# An antibody Fv against a cyclophilin-like domain

A methionine on a β-strand of the target sat at the centre of this site, with side chains from the antibody's VH domain gathered around it. The target was a cyclophilin TM1367-like domain-containing protein from unclassified Nitrososphaerota.

Target sequence: MSAGSVSKVDLVLSLKGKALLNLELKRHLAPKTVGVIIRSLPLEGNAHMMGVSIAFMDTNLNAGGEKLRTQFKKGDVGFMASNSSICFFFEDVSAAKSMTLIGKITSNLDAVKEVKPGDIFSIIQAGT

Starting Fv: VH: QVQLQESGPGLVKPSETLSLTCTVSGFSVSDYEVHWVRQAPGKGLEWLGVIHSEIFENYNTPFTSRLTISVDTSKNQFSLKLSSVTAADTAVYYCARLTIREGMHWGQGTLVTVSS VL: EIVLTQSPDFQSVTPKEKVTITCRASQSVDSYLHWYQQKPDQSPKLLIKHASELASGIPSRFSGSGSGTDFTLTINSLEAEDAATYYCQQIRSPLQTFGQGTKLEIK

A model of the two together, with the target as the first chain:
Amino acid sequence: MSAGSVSKVDLVLSLKGKALLNLELKRHLAPKTVGVIIRSLPLEGNAHMMGVSIAFMDTNLNAGGEKLRTQFKKGDVGFMASNSSICFFFEDVSAAKSMTLIGKITSNLDAVKEVKPGDIFSIIQAGT
Amino acid sequence: QVQLQESGPGLVKPSETLSLTCTVSGFSVSDYEVHWVRQAPGKGLEWLGVIHSEIFENYNTPFTSRLTISVDTSKNQFSLKLSSVTAADTAVYYCARLTIREGMHWGQGTLVTVSS
Amino acid sequence: EIVLTQSPDFQSVTPKEKVTITCRASQSVDSYLHWYQQKPDQSPKLLIKHASELASGIPSRFSGSGSGTDFTLTINSLEAEDAATYYCQQIRSPLQTFGQGTKLEIK
Repeated sequence: MSAGSVSKVDLVLSLKGKALLNLELKRHLAPKTVGVIIRSLPLEGNAHMMGVSIAFMDTNLNAGGEKLRTQFKKGDVGFMASNSSICFFFEDVSAAKSMTLIGKITSNLDAVKEVKPGDIFSIIQAGT
Repeated sequence: QVQLQESGPGLVKPSETLSLTCTVSGFSVSDYEVHWVRQAPGKGLEWLGVIHSEIFENYNTPFTSRLTISVDTSKNQFSLKLSSVTAADTAVYYCARLTIREGMHWGQGTLVTVSS
Repeated sequence: EIVLTQSPDFQSVTPKEKVTITCRASQSVDSYLHWYQQKPDQSPKLLIKHASELASGIPSRFSGSGSGTDFTLTINSLEAEDAATYYCQQIRSPLQTFGQGTKLEIK
């Protein structure tokens, strides 16, 4: 009986101790990238916004790209290997640089509206 | 206090590359989306493009083949290069910072004339 | 691309009159629309943010309304210094756009 591999992993993105987004990462989309993320929890990093369409989080993760694409749909979660950033898409986006699709947002997409310079996102595994 | 200042040559010959720099103060260029907008004499504002931390960059469709925006975090600057210019590229060029809450914070603008 | 169409392109106006400028978006921008004033040889200046919120330091004779696709800038009692060109801007899309502008001149 293998107890190690779960096909999806539930995470929570928080700002200043307040849970903002529920995330579902899917190992089959990006086994290596998702594995690196899970092993590195909890994560913290500088928070960024681009308009109302995208939030993203700096990380120090070392993961290469997997099944790269430039087209993302509303609710997608991506990883940009060139900058080690986790990206959260609130709208359909054609990105200039390719990224790895790693999962989806499973909660209200409007919760992330007020990110200021210097804010820190954190990610933890849900239910722990 | 947020300030942005454009700099670069005021005259560029046709077919050459227009190159401008925006020097910012009061914020880190890596923390915000920064934009270029231009205005031809007697015409309206034309959005050119945006960059945030070189992670996300977008260009207005007519410019995708000849416009590059880049960031130099160590100098707190961002720049514009527009290749193969013609007289139609004569304009005042503005750099700006955009935030959802406060809109665009504009530089003073710099006139670039494309002429032989 | 979200196209913003302003009306009118030009209007000659008399002081103390009420002036209305419209901006129509080709698709919904919710309330993510800003209004700017630009005087000759100056950078644009923010007047109204998010369709209806006065920017800091802007006189209360300016107001904005609308959501979705139809937006209005109103100057309730025009003053001579309000002669300028006015632009709407949408920030809903990462590909941002401005309206073509509305020029107001004093009669």

Both the structures and each change's effect on binding were computed, not measured. Each mutant was built on and compared with the template, the best design up to that point. Numbering runs sequentially along each chain, and antibody residues are marked VH or VL.

## 1. VL R92K

VL Arg92, in CDR-L3, lay against target Glu91 and formed a salt bridge with it. Adding R92K was expected to make binding little different. The lysine kept the bridge, and its backbone hydrogen-bonded to target Ser53, while contacts elsewhere were both gained and lost. Either cation apparently served, and the template kept its arginine.

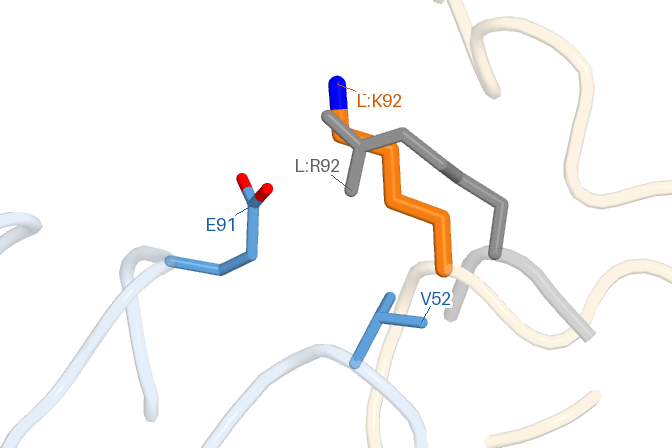
VL R92K, with the old side chain gray, the new one orange, and target Val52 and Glu91 blue. These views use one predicted model apiece and draw its polar contacts as dashes; the text goes by what most predictions agree on, which may be fewer bonds.

## 2. VL S93Q

VL Ser93 had no persistent contact with the target. According to the structural model, S93Q left binding essentially unaffected. The glutamine only grazed target Ser53 and Asp92, probably too lightly to matter, and was not kept.

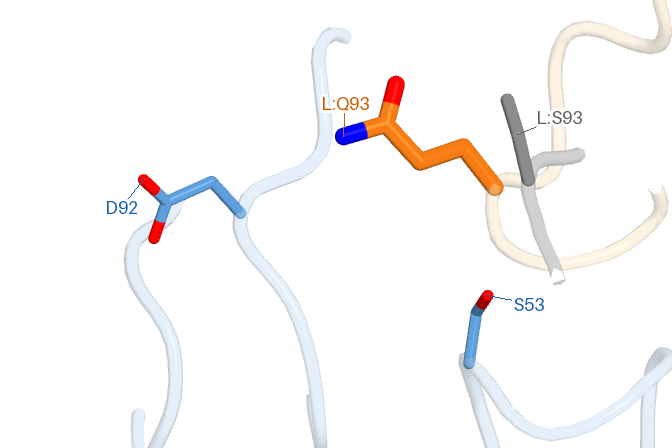
VL S93Q beside target Ser53 and Asp92.

## 3. VL P94S

VL Pro94 rested against target Ser53. P94S was predicted to leave the Fv binding far more tightly, and this mutant became the template. The serine hydrogen-bonded through its backbone to target Ser53 and Glu91, and through its hydroxyl to that same glutamate. Proline has neither an amide hydrogen nor a hydroxyl, so supplying donors beside a carboxylate plausibly explained the gain.

CDR-H2 also adjusted. It gave up some contacts, but VH Ser53 now bonded to target His48, the VH Ile55 backbone bonded to target Asn83, and VH Glu57 paired with target Lys97.

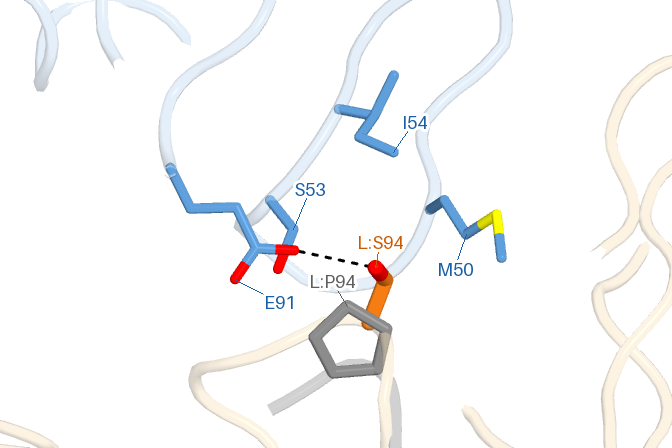
VL P94S with target Met50, Ser53, Ile54 and Glu91.

## 4. VH V50W

VH Val50 touched the central methionine, target Met50. For V50W, the computed result was a large loss of binding relative to the template. The mutant could not be placed reliably on the target, possibly because an indole needed much more room than the valine had occupied.

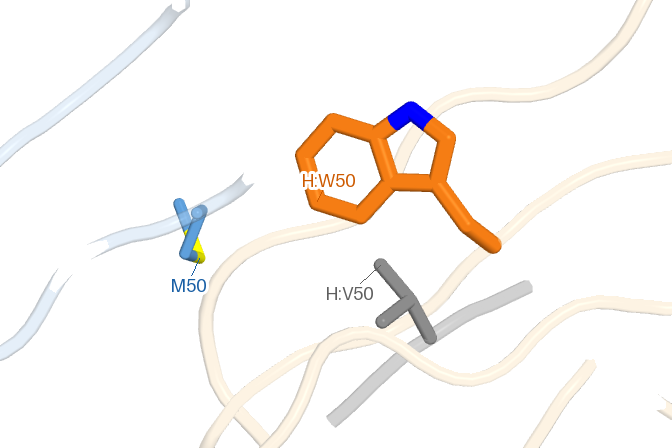
VH V50W beside target Met50.

## 5. VL Y32D

VL Tyr32, in CDR-L1, leaned on target Val52. Introducing Y32D was expected to make binding much weaker. No dependable binding geometry emerged. A short, charged side chain was presumably a poor partner for the hydrophobic valine.

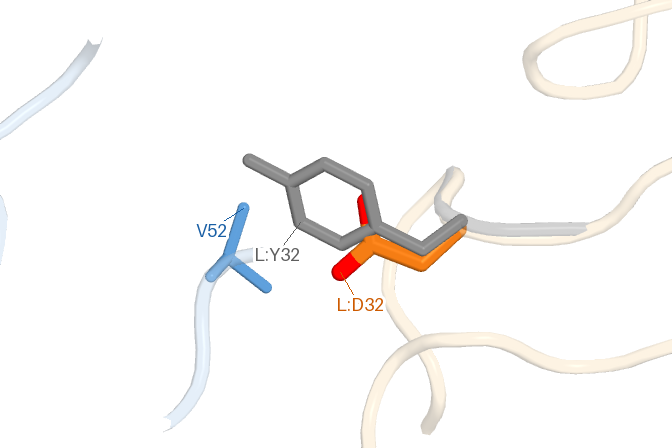
VL Y32D, laid onto the template's pose, near target Val52.

## 6. VH E33F

VH Glu33, in CDR-H1, lay along target Met50 and hydrogen-bonded to the backbone of target Gly51. In the model, E33F sharply decreased binding, and the Fv's position became uncertain. Although phenylalanine often pairs well with methionine, it could not replace that hydrogen bond and may have been too broad for the space.

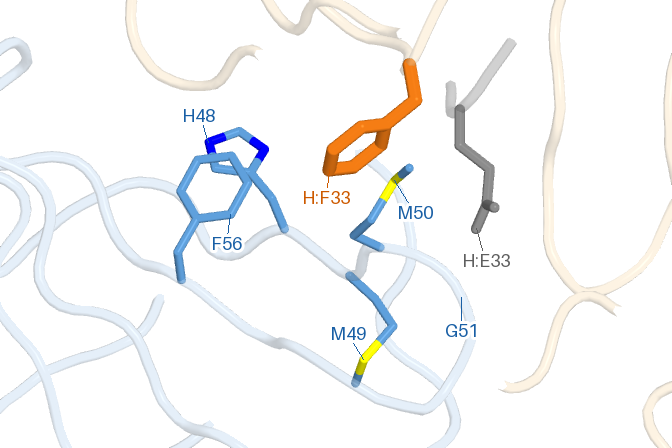
VH E33F among target His48, Met49, Met50, Gly51 and Phe56.

## 7. VL Y32V

Y32V put a small aliphatic residue where VL Tyr32 met target Val52. The prediction had the Fv binding less tightly. The new valine still reached target Val52, but the VL Arg92 backbone lost its bond to target Ser53. Hydrophobic contact alone seemed not to reproduce what tyrosine provided.

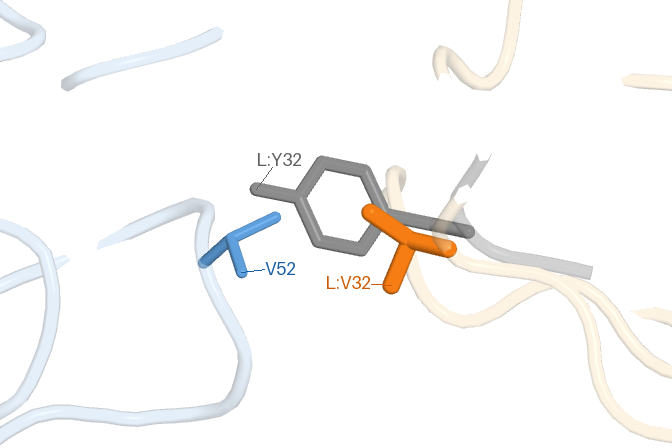
VL Y32V beside target Val52.

## 8. VH H52W/VL R92K

VH His52 nestled among target His48, Met50 and Phe56 and bonded to the backbone of target Met49. In this template, VL Arg92 sat near the like-charged target Lys74 and bonded to target Ser53 and the backbone of target Phe90. Substituting both gave a large computed loss against the template, with no trustworthy structure. Crowding by the tryptophan was a plausible cause, but VL R92K had been neutral only before VL P94S, so neither substitution could be singled out.

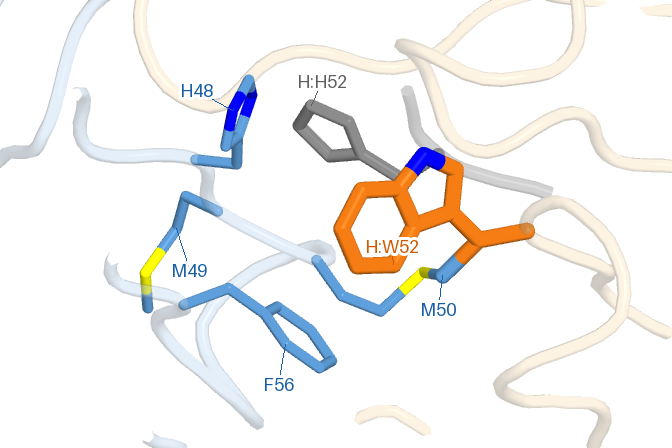
VH H52W with target His48, Met49, Met50 and Phe56.

## 9. VH F56Y

VH Phe56 sat in a hydrophobic patch formed by target Met50, Ile54, Phe56 and Met80. Adding F56Y was expected to weaken binding greatly. The complex could not be modelled with confidence. The likely difficulty was burying a hydroxyl among nonpolar side chains with little to replace its lost water.

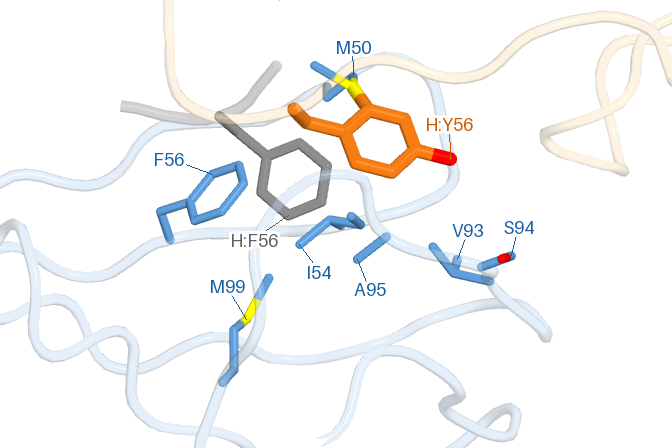
VH F56Y with target Met50, Ile54, Phe56, Val93, Ser94, Ala95 and Met99.

## 10. VL Y32F

Y32F removed only the hydroxyl from VL Tyr32, the partner of target Val52. According to the model, it decreased binding greatly. The ring still met target Val52, but CDR-H2 lost hydrogen bonds to target His48, Asn83 and Ala96, and VH Arg101 approached the like-charged target Lys116. The local contacts did not explain why phenylalanine fared worse than valine.

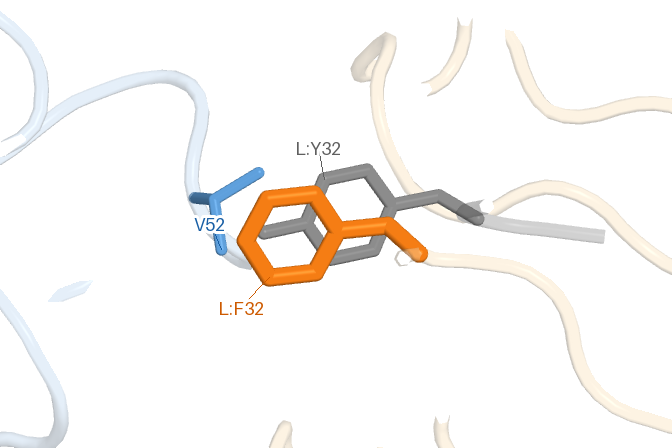
VL Y32F beside target Val52.

## 11. VH E57Q/VL S93H

VH Glu57 formed a salt bridge with target Lys97, while VL Ser93 hydrogen-bonded to target Glu91. Together, the substitutions were predicted to leave the Fv binding far less tightly. VL His93 kept the bond and also lay against the glutamate, whereas VH Gln57 merely touched the lysine. Nearby, VH Asn58 lost its bond to target Ser94, and VH Tyr59 left target Ala96. Losing the charge pair may have loosened CDR-H2, though the histidine could also have contributed.

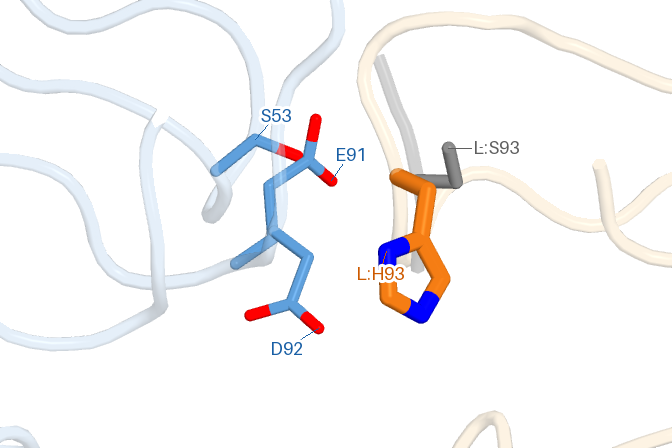
VL S93H with target Ser53, Glu91 and Asp92.

## 12. VH F56K

F56K replaced the VH ring that lay on target Met50, Ile54, Phe56 and Met80. The computed result was a large loss relative to the template, and no convincing pose was found. As with tyrosine, the patch apparently disfavored a polar group, this time a charged one.

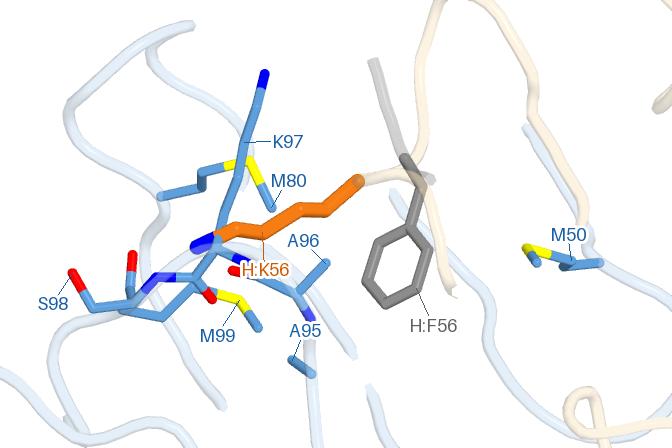
VH F56K, laid onto the template's pose, near target Met50, Met80 and Ala95 through Met99.

## 13. VL I91V/S93Q

VL Ile91 only brushed target Val52, and VL Ser93 bonded to target Glu91. Adding I91V/S93Q was expected to make binding tighter, and this mutant became the template. VL Val91 remained a marginal contact, while VL Gln93 lay against target Glu91 without the former hydrogen bond. The VL Arg92 backbone also lost its bond to target Ser53. Better packing may have outweighed these losses, but neither substitution was tested alone on this template, and S93Q had been neutral in the starting Fv.

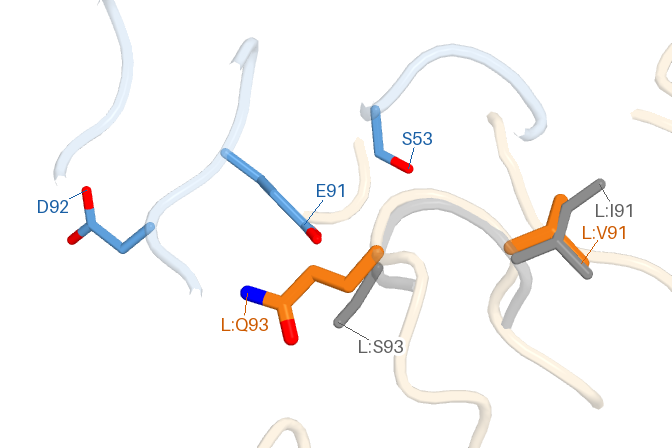
VL I91V/S93Q with target Ser53, Glu91 and Asp92.

## 14. VH N58D/VL Q93S

VH Asn58 bonded to the backbones of target Ser94 and Ala96 and touched target Ala95, while VL Gln93 rested on target Glu91. In the model, the paired substitutions strongly decreased binding. Neither new residue held a stable contact, and CDR-H2 lost bonds to target His48 and Met49, although VL Arg92 regained its bridge to target Glu91. Aspartate lacks asparagine's side-chain donor, a plausible handicap against a backbone, but its effect was not separated from that of the VL reversion.

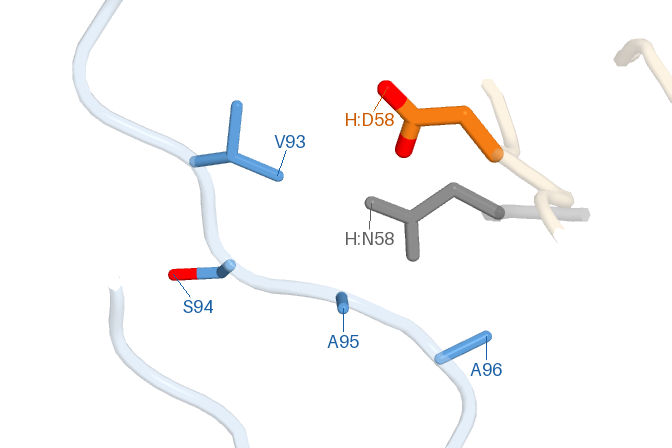
VH N58D alongside target Val93, Ser94, Ala95 and Ala96.

## 15. VH Y32L

VH Tyr32 lay against target Pro117. Y32L was predicted to leave the Fv binding less tightly. The leucine made no lasting contact, VH Asp31 also left the proline, and CDR-H2 lost contacts with target His48 and Phe56. Leucine probably lacked the reach and flat face that suit tyrosine to a proline ring.

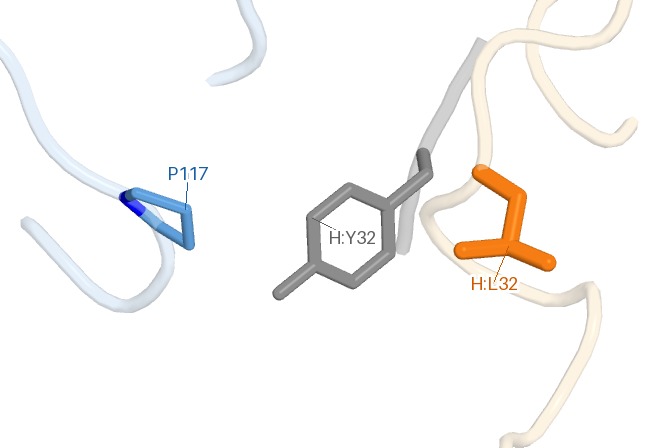
VH Y32L near target Pro117.

## 16. VH Y32W

Y32W enlarged the ring with which VH Tyr32 met target Pro117. The computed result was a large loss relative to the template. Tryptophan kept the proline contact and VL Arg92 regained its backbone bond to target Ser53, but VH Ser53 lost its bond to target His48. The extra bulk may have nudged CDR-H2, though these changes hardly accounted for so large a drop.

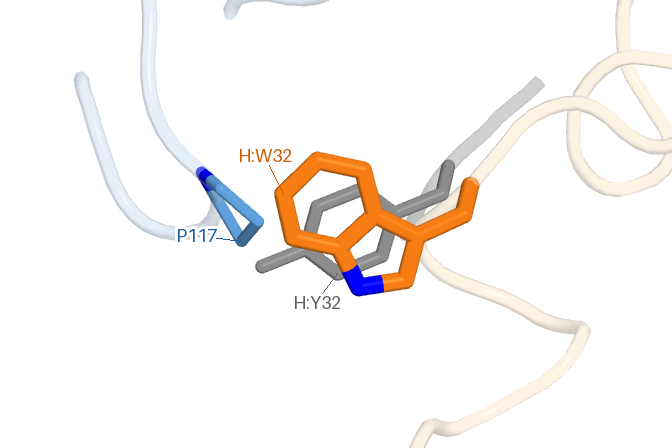
VH Y32W near target Pro117.

## The final design and what the target wants

The best design was the Fv carrying VL I91V/S93Q/P94S. It had a confidently modelled interface and was predicted to bind far better than the start.

Final Fv: VH: QVQLQESGPGLVKPSETLSLTCTVSGFSVSDYEVHWVRQAPGKGLEWLGVIHSEIFENYNTPFTSRLTISVDTSKNQFSLKLSSVTAADTAVYYCARLTIREGMHWGQGTLVTVSS VL: EIVLTQSPDFQSVTPKEKVTITCRASQSVDSYLHWYQQKPDQSPKLLIKHASELASGIPSRFSGSGSGTDFTLTINSLEAEDAATYYCQQVRQSLQTFGQGTKLEIK

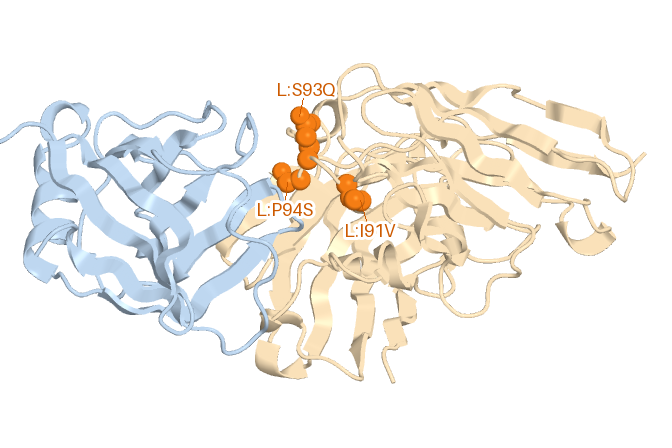
The final complex, with the target pale blue, the Fv pale orange and the side chains that differ from the start as orange spheres.

The predictions favored hydrogen-bond donors in CDR-L3 facing target Ser53 and Glu91, above all serine in place of proline at VL 94. VL Val91 and Gln93 added a further gain as a pair.

Around target Met50, they favored the original residues: a compact VH Val50, a nonpolar VH Phe56 and a backbone-bonding VH Glu33. The polar contacts of VH His52, Glu57 and Asn58 also looked worth keeping, although each was changed only in a double mutant. Tyrosine was preferred both at VL 32, against target Val52, and at VH 32, against target Pro117.

They disfavored extra bulk beside the central methionine, a hydroxyl or charge in the hydrophobic patch, and even aromatic replacements for either tyrosine.